# Antibody Fv variants against dCMP deaminase

The target is dCMP deaminase, an enzyme that converts dCMP to dUMP, a precursor of thymidine nucleotides. The binding site combines its N-terminal helix with a loop, a helix and a strand near its C-terminus.

Target sequence: MKDKFINYYMDVAKRTALLSYAEKLKVGSIIVKEDRIISIGYNGTPSGFDNVAEYVLEDGSLKTKDETIHAEMNAISKLAKSSESGFGAVMFITHSPCIQCSKGIYSSGIKEVYYSQEYRDPSGLKFLEKCGIKVERVL

Starting Fv: VH: QVQLVQSGAEVKKPGSSVKVSCKASGYTFTSYAIHWVRQAPGQGLEWIGVIIPNNGNTAYNQKFKGRATITADKSTSTAYMELSSLRSEDTAVYYCARTPLRSRGSDGAGIVWGQGTLVTVSS VL: QIQLTQSPSSLSASVGDRVTITCSASSSVFYLYWYQQKPGKAPKAWIYKDSNLASGVPSRFSGSGSGTDYTLTISSLQPEDFATYYCQQFLSLPATFGGGTKVEIK

Backbone model:
Amino acid sequence: MKDKFINYYMDVAKRTALLSYAEKLKVGSIIVKEDRIISIGYNGTPSGFDNVAEYVLEDGSLKTKDETIHAEMNAISKLAKSSESGFGAVMFITHSPCIQCSKGIYSSGIKEVYYSQEYRDPSGLKFLEKCGIKVERVL
Amino acid sequence: QVQLVQSGAEVKKPGSSVKVSCKASGYTFTSYAIHWVRQAPGQGLEWIGVIIPNNGNTAYNQKFKGRATITADKSTSTAYMELSSLRSEDTAVYYCARTPLRSRGSDGAGIVWGQGTLVTVSS
Amino acid sequence: QIQLTQSPSSLSASVGDRVTITCSASSSVFYLYWYQQKPGKAPKAWIYKDSNLASGVPSRFSGSGSGTDYTLTISSLQPEDFATYYCQQFLSLPATFGGGTKVEIK
């Protein structure tokens, strides 16, 4: 994939993140296959829940609710509801995936992951590398 | 051959500004990032920030509190770093360095440093 | 911010000695880089992505580690190896460097 398209798809993922109503962190993800965006996702609560992604703790800090679904899992889950397949697809994520989301990325057949910013520890990225998935950072 | 050639040494008074240039040659300027790093005398390396010339995106070390401004001119293949409100502790050698746009860069050969620019801030 | 702590800050060793330099991170790091710097010169990329030698780096150098604890090892120190070595990360912004380890001849 040429660098101009990698930059373009990362910009789309960053724009997708702005759809999130999370206050602590807005995360966006897209899945690309055969020059088409086949899925998008942002972090948020399931349909039918309120649009509040965090608890406010007593010290004024924010904690993500358990029901808040990560951007990458939202994007992958939409493929499961459709005739589109993630097999051999490329994922763009605004923030590095955690270990649990990385398991989902692997299991969906995604072969290549681009991320912009590290979030938390690198265990998810290390897992993806061990699985033979190409992992690249894009600013 | 890939080169980053920086502007010459400067002597500045406290409260003034300095703008250091970094002219790139021997490669496609918009295919790489340019970082700025400084080293005070006898001290270690300190990251100032980065620019991606292709889209103009930047990121900065918070320590500089908006005093640093990094720009790039694609038509001349030149990056610039401007540091304002200079203090004596800003005396350092300032380096530009090229890195691949992707974190996966295949080896250290994608990382090229300029020769450095001494900026001295004294009364 | 991820702080990188190098140890020792300086060392003296004889030609032929095995030398080990450590870099400890305040939180886990995805990729760690090492640079060699000689006086009056710009740093040179030395080891990239934890353990890969940059082009032209002698095989007596090796890098190892993961997570928070990394090492640079020189199996048999040579006269040209006297320099300051820095570890670095840029996975989490701001990018940070270790304080450096100066290697001197005994």

Binder residues are labelled heavy or light and numbered sequentially along each chain; unlabelled residues belong to the target. The structures and binding effects, however plausible, are computed rather than measured.

## Heavy CDR3 and the light-chain contacts with the helix

Step 1 applies heavy R102→W + light F30→D + light Y31→H to the starting design. Heavy R102 forms a salt bridge with D3, light F30 lies against P122, L125, K126 and E129, and light Y31 hydrogen-bonds to E129. The variant's predicted grip is looser than before. It has no reliable pose, but lost charge pairing and a carboxylate near E129 are plausible costs.

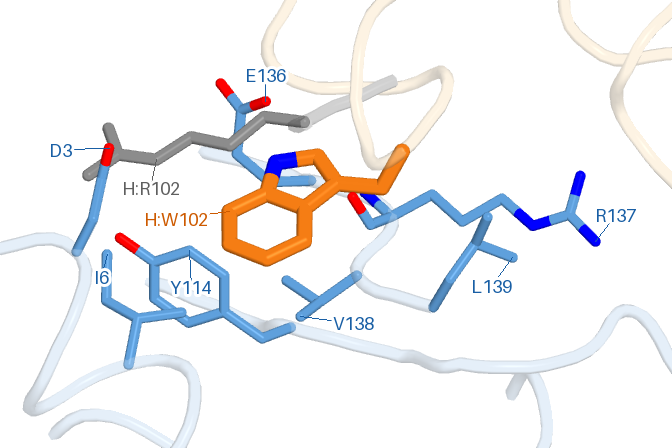
Heavy R102→W, overlaid on the earlier pose near D3, I6 and E136, with the old side chain gray, the new one orange and target residues blue. Only one of the repeated predictions is pictured each time, with dashes for its possible hydrogen bonds; a bond that most other predictions lack is treated as absent in the text.

Step 2 is heavy R102→W + heavy S103→Q + light F30→W. It alters the same salt bridge and helix contact, along with a serine that hydrogen-bonds to the R137 backbone. This is likely a poorer binder than the start. Its contacts are uncertain, though the larger side chains may crowd the interface.

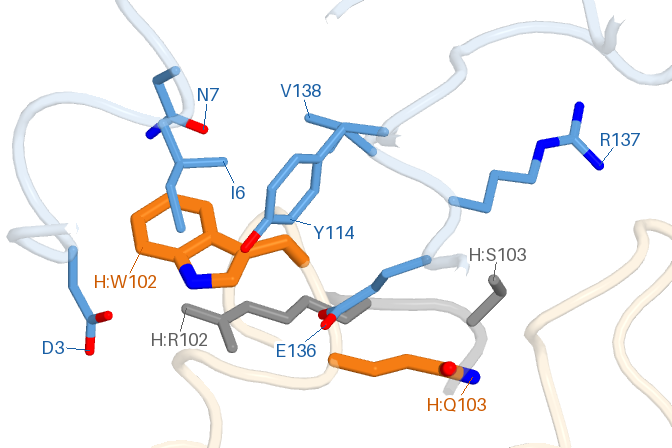
Heavy R102→W + heavy S103→Q near D3, I6, E136 and R137.

Step 3 is heavy N57→Q + heavy S103→G + light D50→F. The original residues respectively graze K14, bond to the R137 backbone and pair with K126. The mutations lower predicted affinity, so the start remains the current lead. No dependable pose emerges; a more flexible heavy CDR3 is one possible cause.

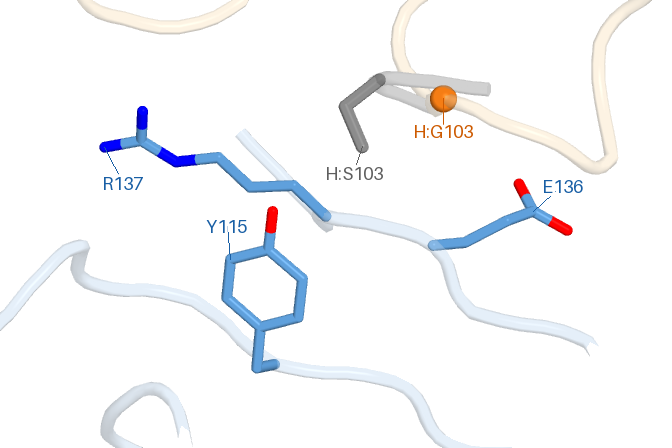
Heavy S103→G beside Y115, E136 and R137.

## Light CDR3 and the surrounding loops

Step 4 is light L91→Y alone. The leucine rests against E118 while its backbone bonds to R137. With this mutation, the binder is expected to bind far more tightly, and it becomes the current lead. The tyrosine keeps those contacts, extends to P122 and L125, and hydrogen-bonds to S96 and the R120 backbone. Its ring probably fills a partly nonpolar recess while its hydroxyl reaches polar partners that leucine cannot use.

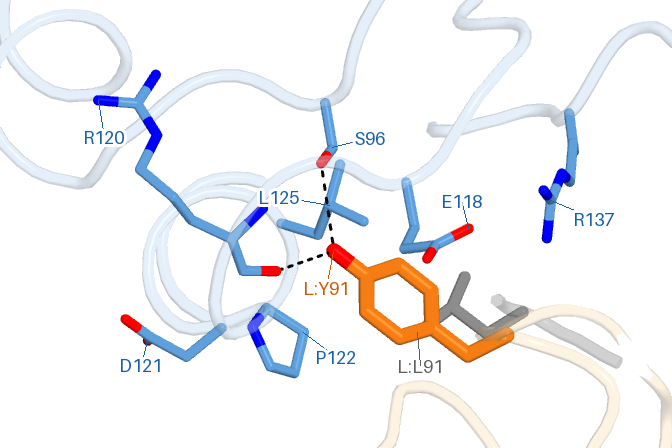
Light L91→Y among S96, E118, R120, P122 and L125.

Step 5 is heavy R102→E + heavy R104→K + light Y31→L. Heavy R102 contacts D3 and I6, heavy R104 brushes E136, and light Y31 bonds to E129. In this variant, the modelled interaction is greatly weakened. The pose is uncertain, but reversing the charge of heavy R102 could turn attraction to D3 into repulsion.

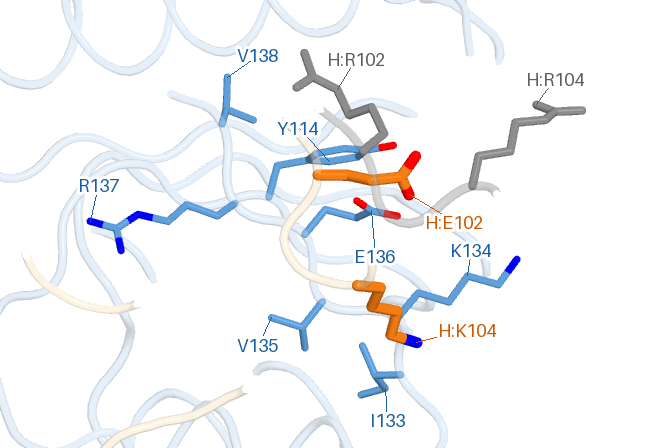
Heavy R102→E + heavy R104→K, overlaid on the earlier pose near K134, E136 and R137.

Step 6 is heavy L101→Q + light V29→Y + light Y31→H. The leucine and valine make only marginal contact with R137 and P122, respectively, while the tyrosine bonds to E129. The predicted grip is much looser than the current lead's. Without a trustworthy pose, contacts cannot explain the loss, although a bulky ring at light 29 might distort CDR1.

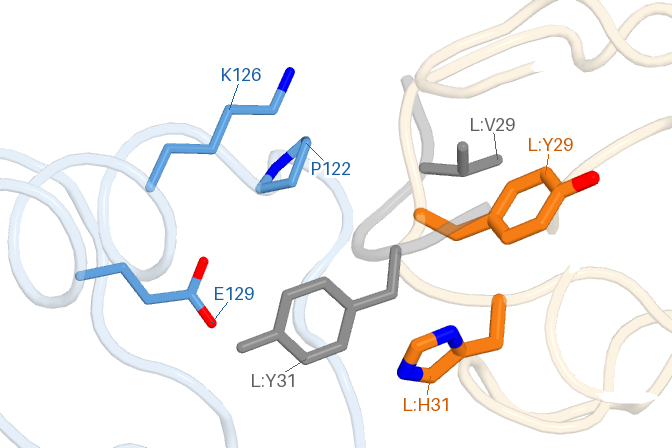
Light V29→Y + light Y31→H near P122, K126 and E129.

Step 7 is heavy R102→Y + light S28→G + light Y91→V. The arginine pairs with D3, the serine touches P122, and the tyrosine occupies the recess beside S96. The result is likely a far poorer binder. Its placement is unresolved, but valine lacks tyrosine's reach and hydroxyl, and losing the positive charge near D3 may add to the cost.

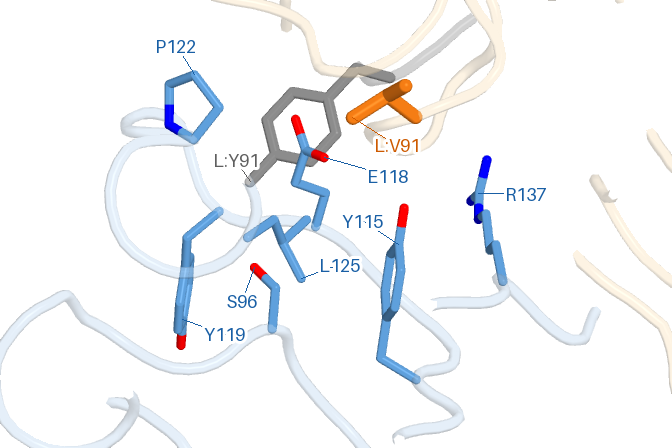
Light Y91→V among S96, E118, P122 and L125.

Step 8 is heavy N54→T + light F30→Y + light F90→D. Heavy N54 hydrogen-bonds to N7, light F30 covers P122, L125, K126 and V135, and light F90 touches L139 and bonds through its backbone to R137. Together the mutations raise predicted affinity, and all are carried forward.

Light Y30 retains most of the packing and adds a hydrogen bond to E129. Light D90 keeps the backbone bond but leaves L139, and heavy T54 only skims N7. The added hydroxyl may help, as may an acid near R137, but neither is tested alone.

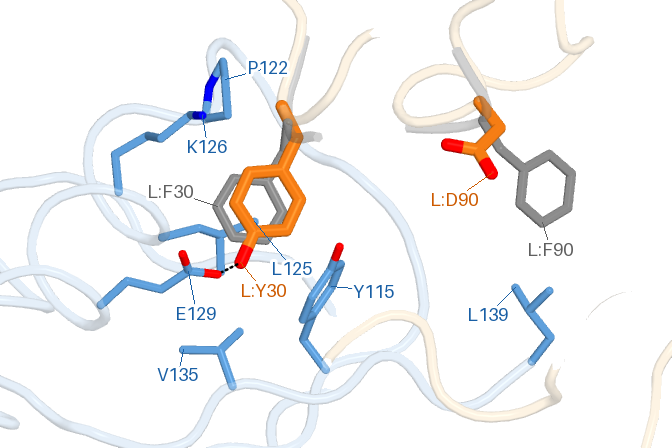
Light F30→Y + light F90→D with P122, L125, K126, E129 and L139.

Step 9 is heavy G108→D + light Y30→L + light Y91→G. The glycine has no persistent target contact, whereas the tyrosines engage the helix and the recess. With these mutations, the binder is expected to bind far less tightly. Heavy D108 also finds no steady partner, and light L30 keeps much of the helix packing but loses E129. Light G91 retains only its backbone bond to R137, so the emptied recess is probably the main cost.

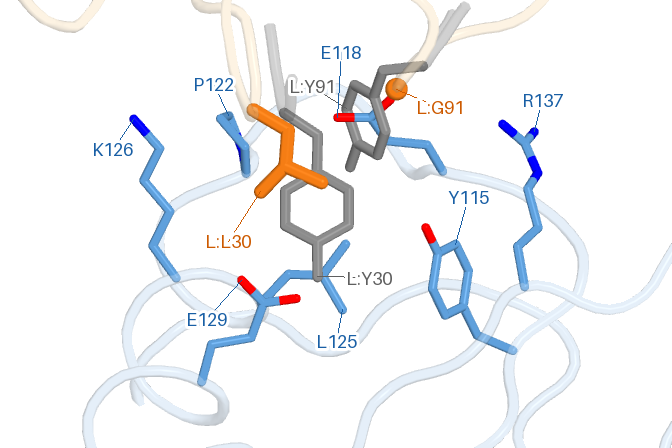
Light Y30→L + light Y91→G near E118, P122, L125, E129 and R137.

## Heavy CDR2 and the target's termini

Step 10 is heavy I52→D + light V29→L + light Y31→H. The isoleucine rests on L139, the valine grazes P122 and K126, and the tyrosine bonds to E129. In this variant, the computed interaction is strengthened, making it the current lead.

Heavy D52 still touches L139, heavy V50 joins it, and heavy T54 now engages D3 and N7. The backbone bond to K126 passes from light Y30 to light L29. These adjustments apparently outweigh a faded contact between light H31 and E129 and the loss of light D50's salt bridge. Light Y31→H also appears in steps 1 and 6, so those losses may owe more to the accompanying mutations.

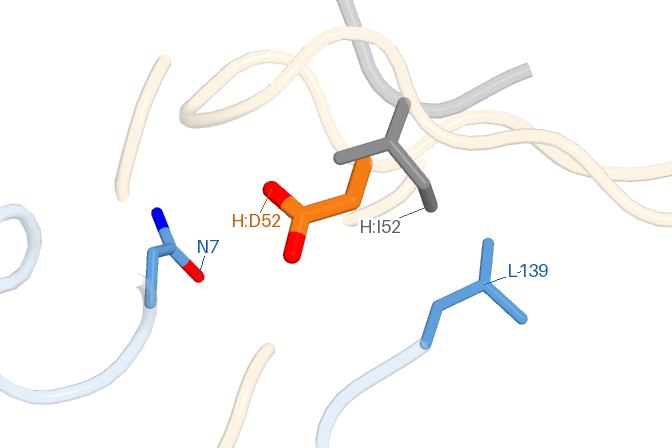
Heavy I52→D near N7 and L139.

Step 11 is heavy V50→I + heavy I51→F + heavy D52→L. All the original residues touch L139, heavy I51 only faintly. The predicted grip is far looser than before. Heavy L52 stays against L139, but heavy I50 scarcely reaches it and heavy F51 has no stable contact. Heavy T54 loses D3, and heavy N55 trades N7 for the L139 backbone. The added nonpolar bulk may shift the loop away from the N-terminal helix.

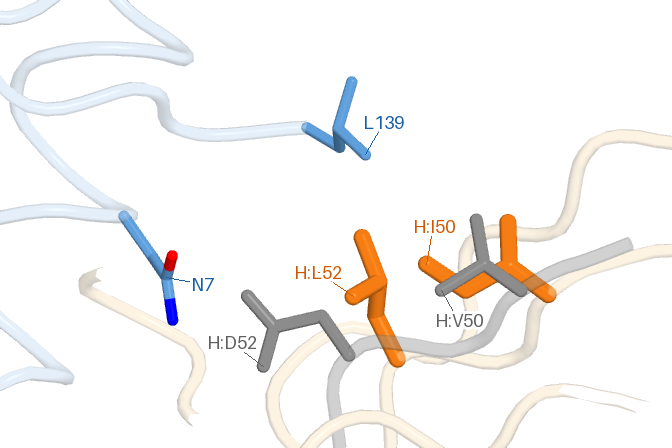
Heavy D52→L + heavy V50→I near N7 and L139.

## The light-chain surface around P122 and heavy CDR3 at the strand

Step 12 is heavy I51→F + light L29→Q + light S92→W. The original residues respectively brush L139, bond through the backbone to K126 and touch E118. The variant is likely on par with the current lead, which is retained. Light Q29 preserves the backbone bond, and light W92 spreads across E118, R120 and D121 without a net predicted gain. Heavy I51→F appears tolerable here, which points toward the other mutations in step 11.

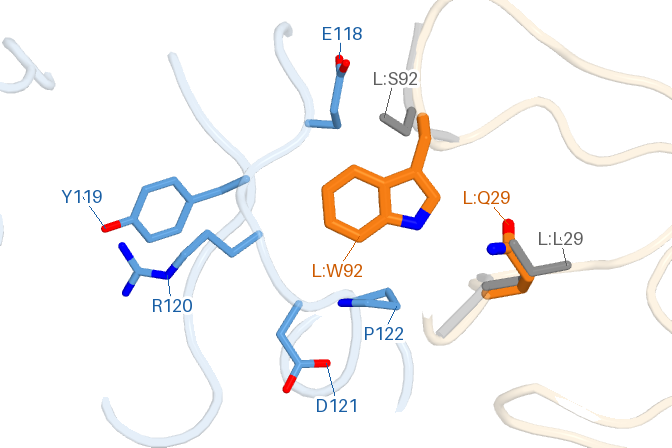
Light S92→W + light L29→Q beside E118, R120, D121 and P122.

Step 13 is heavy N57→K + heavy S103→Y + light Y30→L. The asparagine bonds to the L139 backbone, the serine to E136, and the helix-packing tyrosine to E129. These mutations leave predicted affinity about unchanged and are not kept.

Heavy K57 forms a salt bridge with D11 but approaches the like charge of K14. Heavy Y103 lies against K134 and E136 and bonds to the V135 backbone, while light L30 again loses E129. Gains and losses may cancel, and the apparent tolerance of light L30 supports attributing step 9 mainly to light G91.

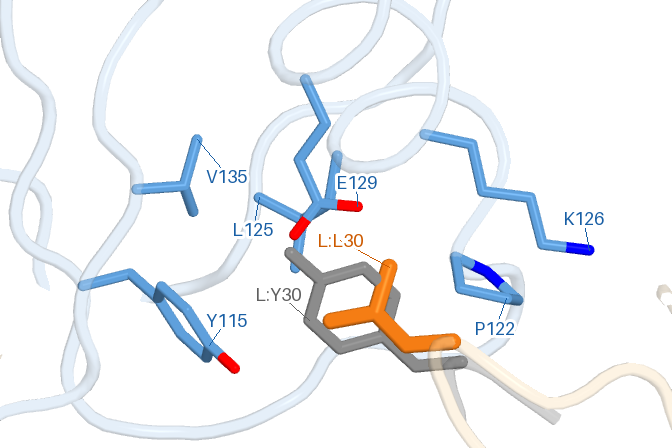
Light Y30→L near P122, L125, K126 and E129.

Step 14 is heavy S103→Y + light S28→F + light Y91→L. The serines contact E136 and P122, respectively, and the tyrosine fills the recess, bonding to S96 and the Y119 backbone. With these mutations, the binder is expected to bind less tightly.

Heavy Y103 keeps a backbone bond to E136, and light F28 still meets P122. Light L91 loses L125 and the hydroxyl's bonds, while light Y30 loses its P122 contact and E129 bond. The return to leucine probably contributes, consistent with step 4.

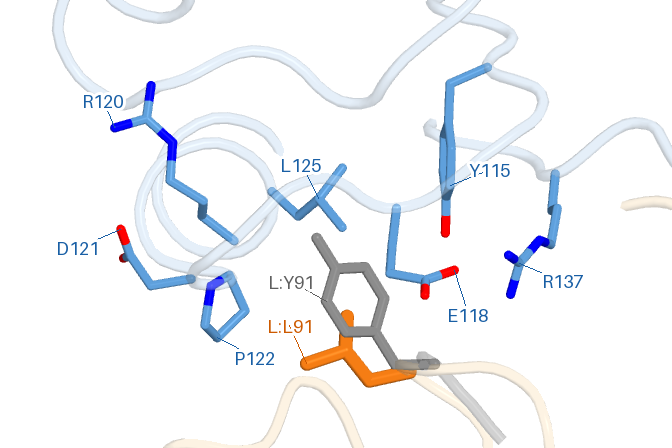
Light Y91→L among E118, P122, L125 and R137.

## The interface as a whole

The best design is the step 10 variant, predicted to bind far better than the start and modelled with a confident interface. It carries heavy I52→D + heavy N54→T + light V29→L + light F30→Y + light Y31→H + light F90→D + light L91→Y.

Final Fv: VH: QVQLVQSGAEVKKPGSSVKVSCKASGYTFTSYAIHWVRQAPGQGLEWIGVIDPTNGNTAYNQKFKGRATITADKSTSTAYMELSSLRSEDTAVYYCARTPLRSRGSDGAGIVWGQGTLVTVSS VL: QIQLTQSPSSLSASVGDRVTITCSASSSLYHLYWYQQKPGKAPKAWIYKDSNLASGVPSRFSGSGSGTDYTLTISSLQPEDFATYYCQQDYSLPATFGGGTKVEIK

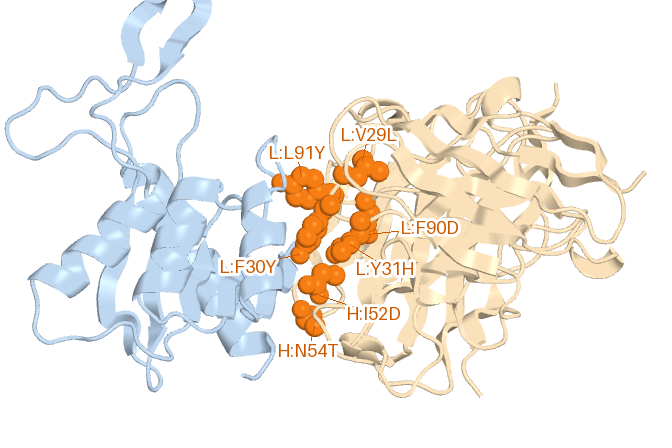
The final complex, with the target pale blue, the binder pale orange and side chains that differ from the start as orange spheres.

The predictions most clearly favor tyrosine at light 91, where it packs against E118, P122 and L125 and bonds to S96. The remaining preferences rest on combined mutations. Light 30 suits a hydrophobic side chain against the helix, with tyrosine also bonding to E129. Heavy 102 favors arginine near D3, and heavy 52 and 54 suit compact polar residues near L139 and N7. Light 29 and 90 contribute backbone bonds that survive some side-chain changes.

The predictions argue against shrinking light 91, removing the positive charge at heavy 102, or adding nonpolar bulk across heavy 50 to 52. They favor side chains that combine packing with a matched polar partner over those that only add surface.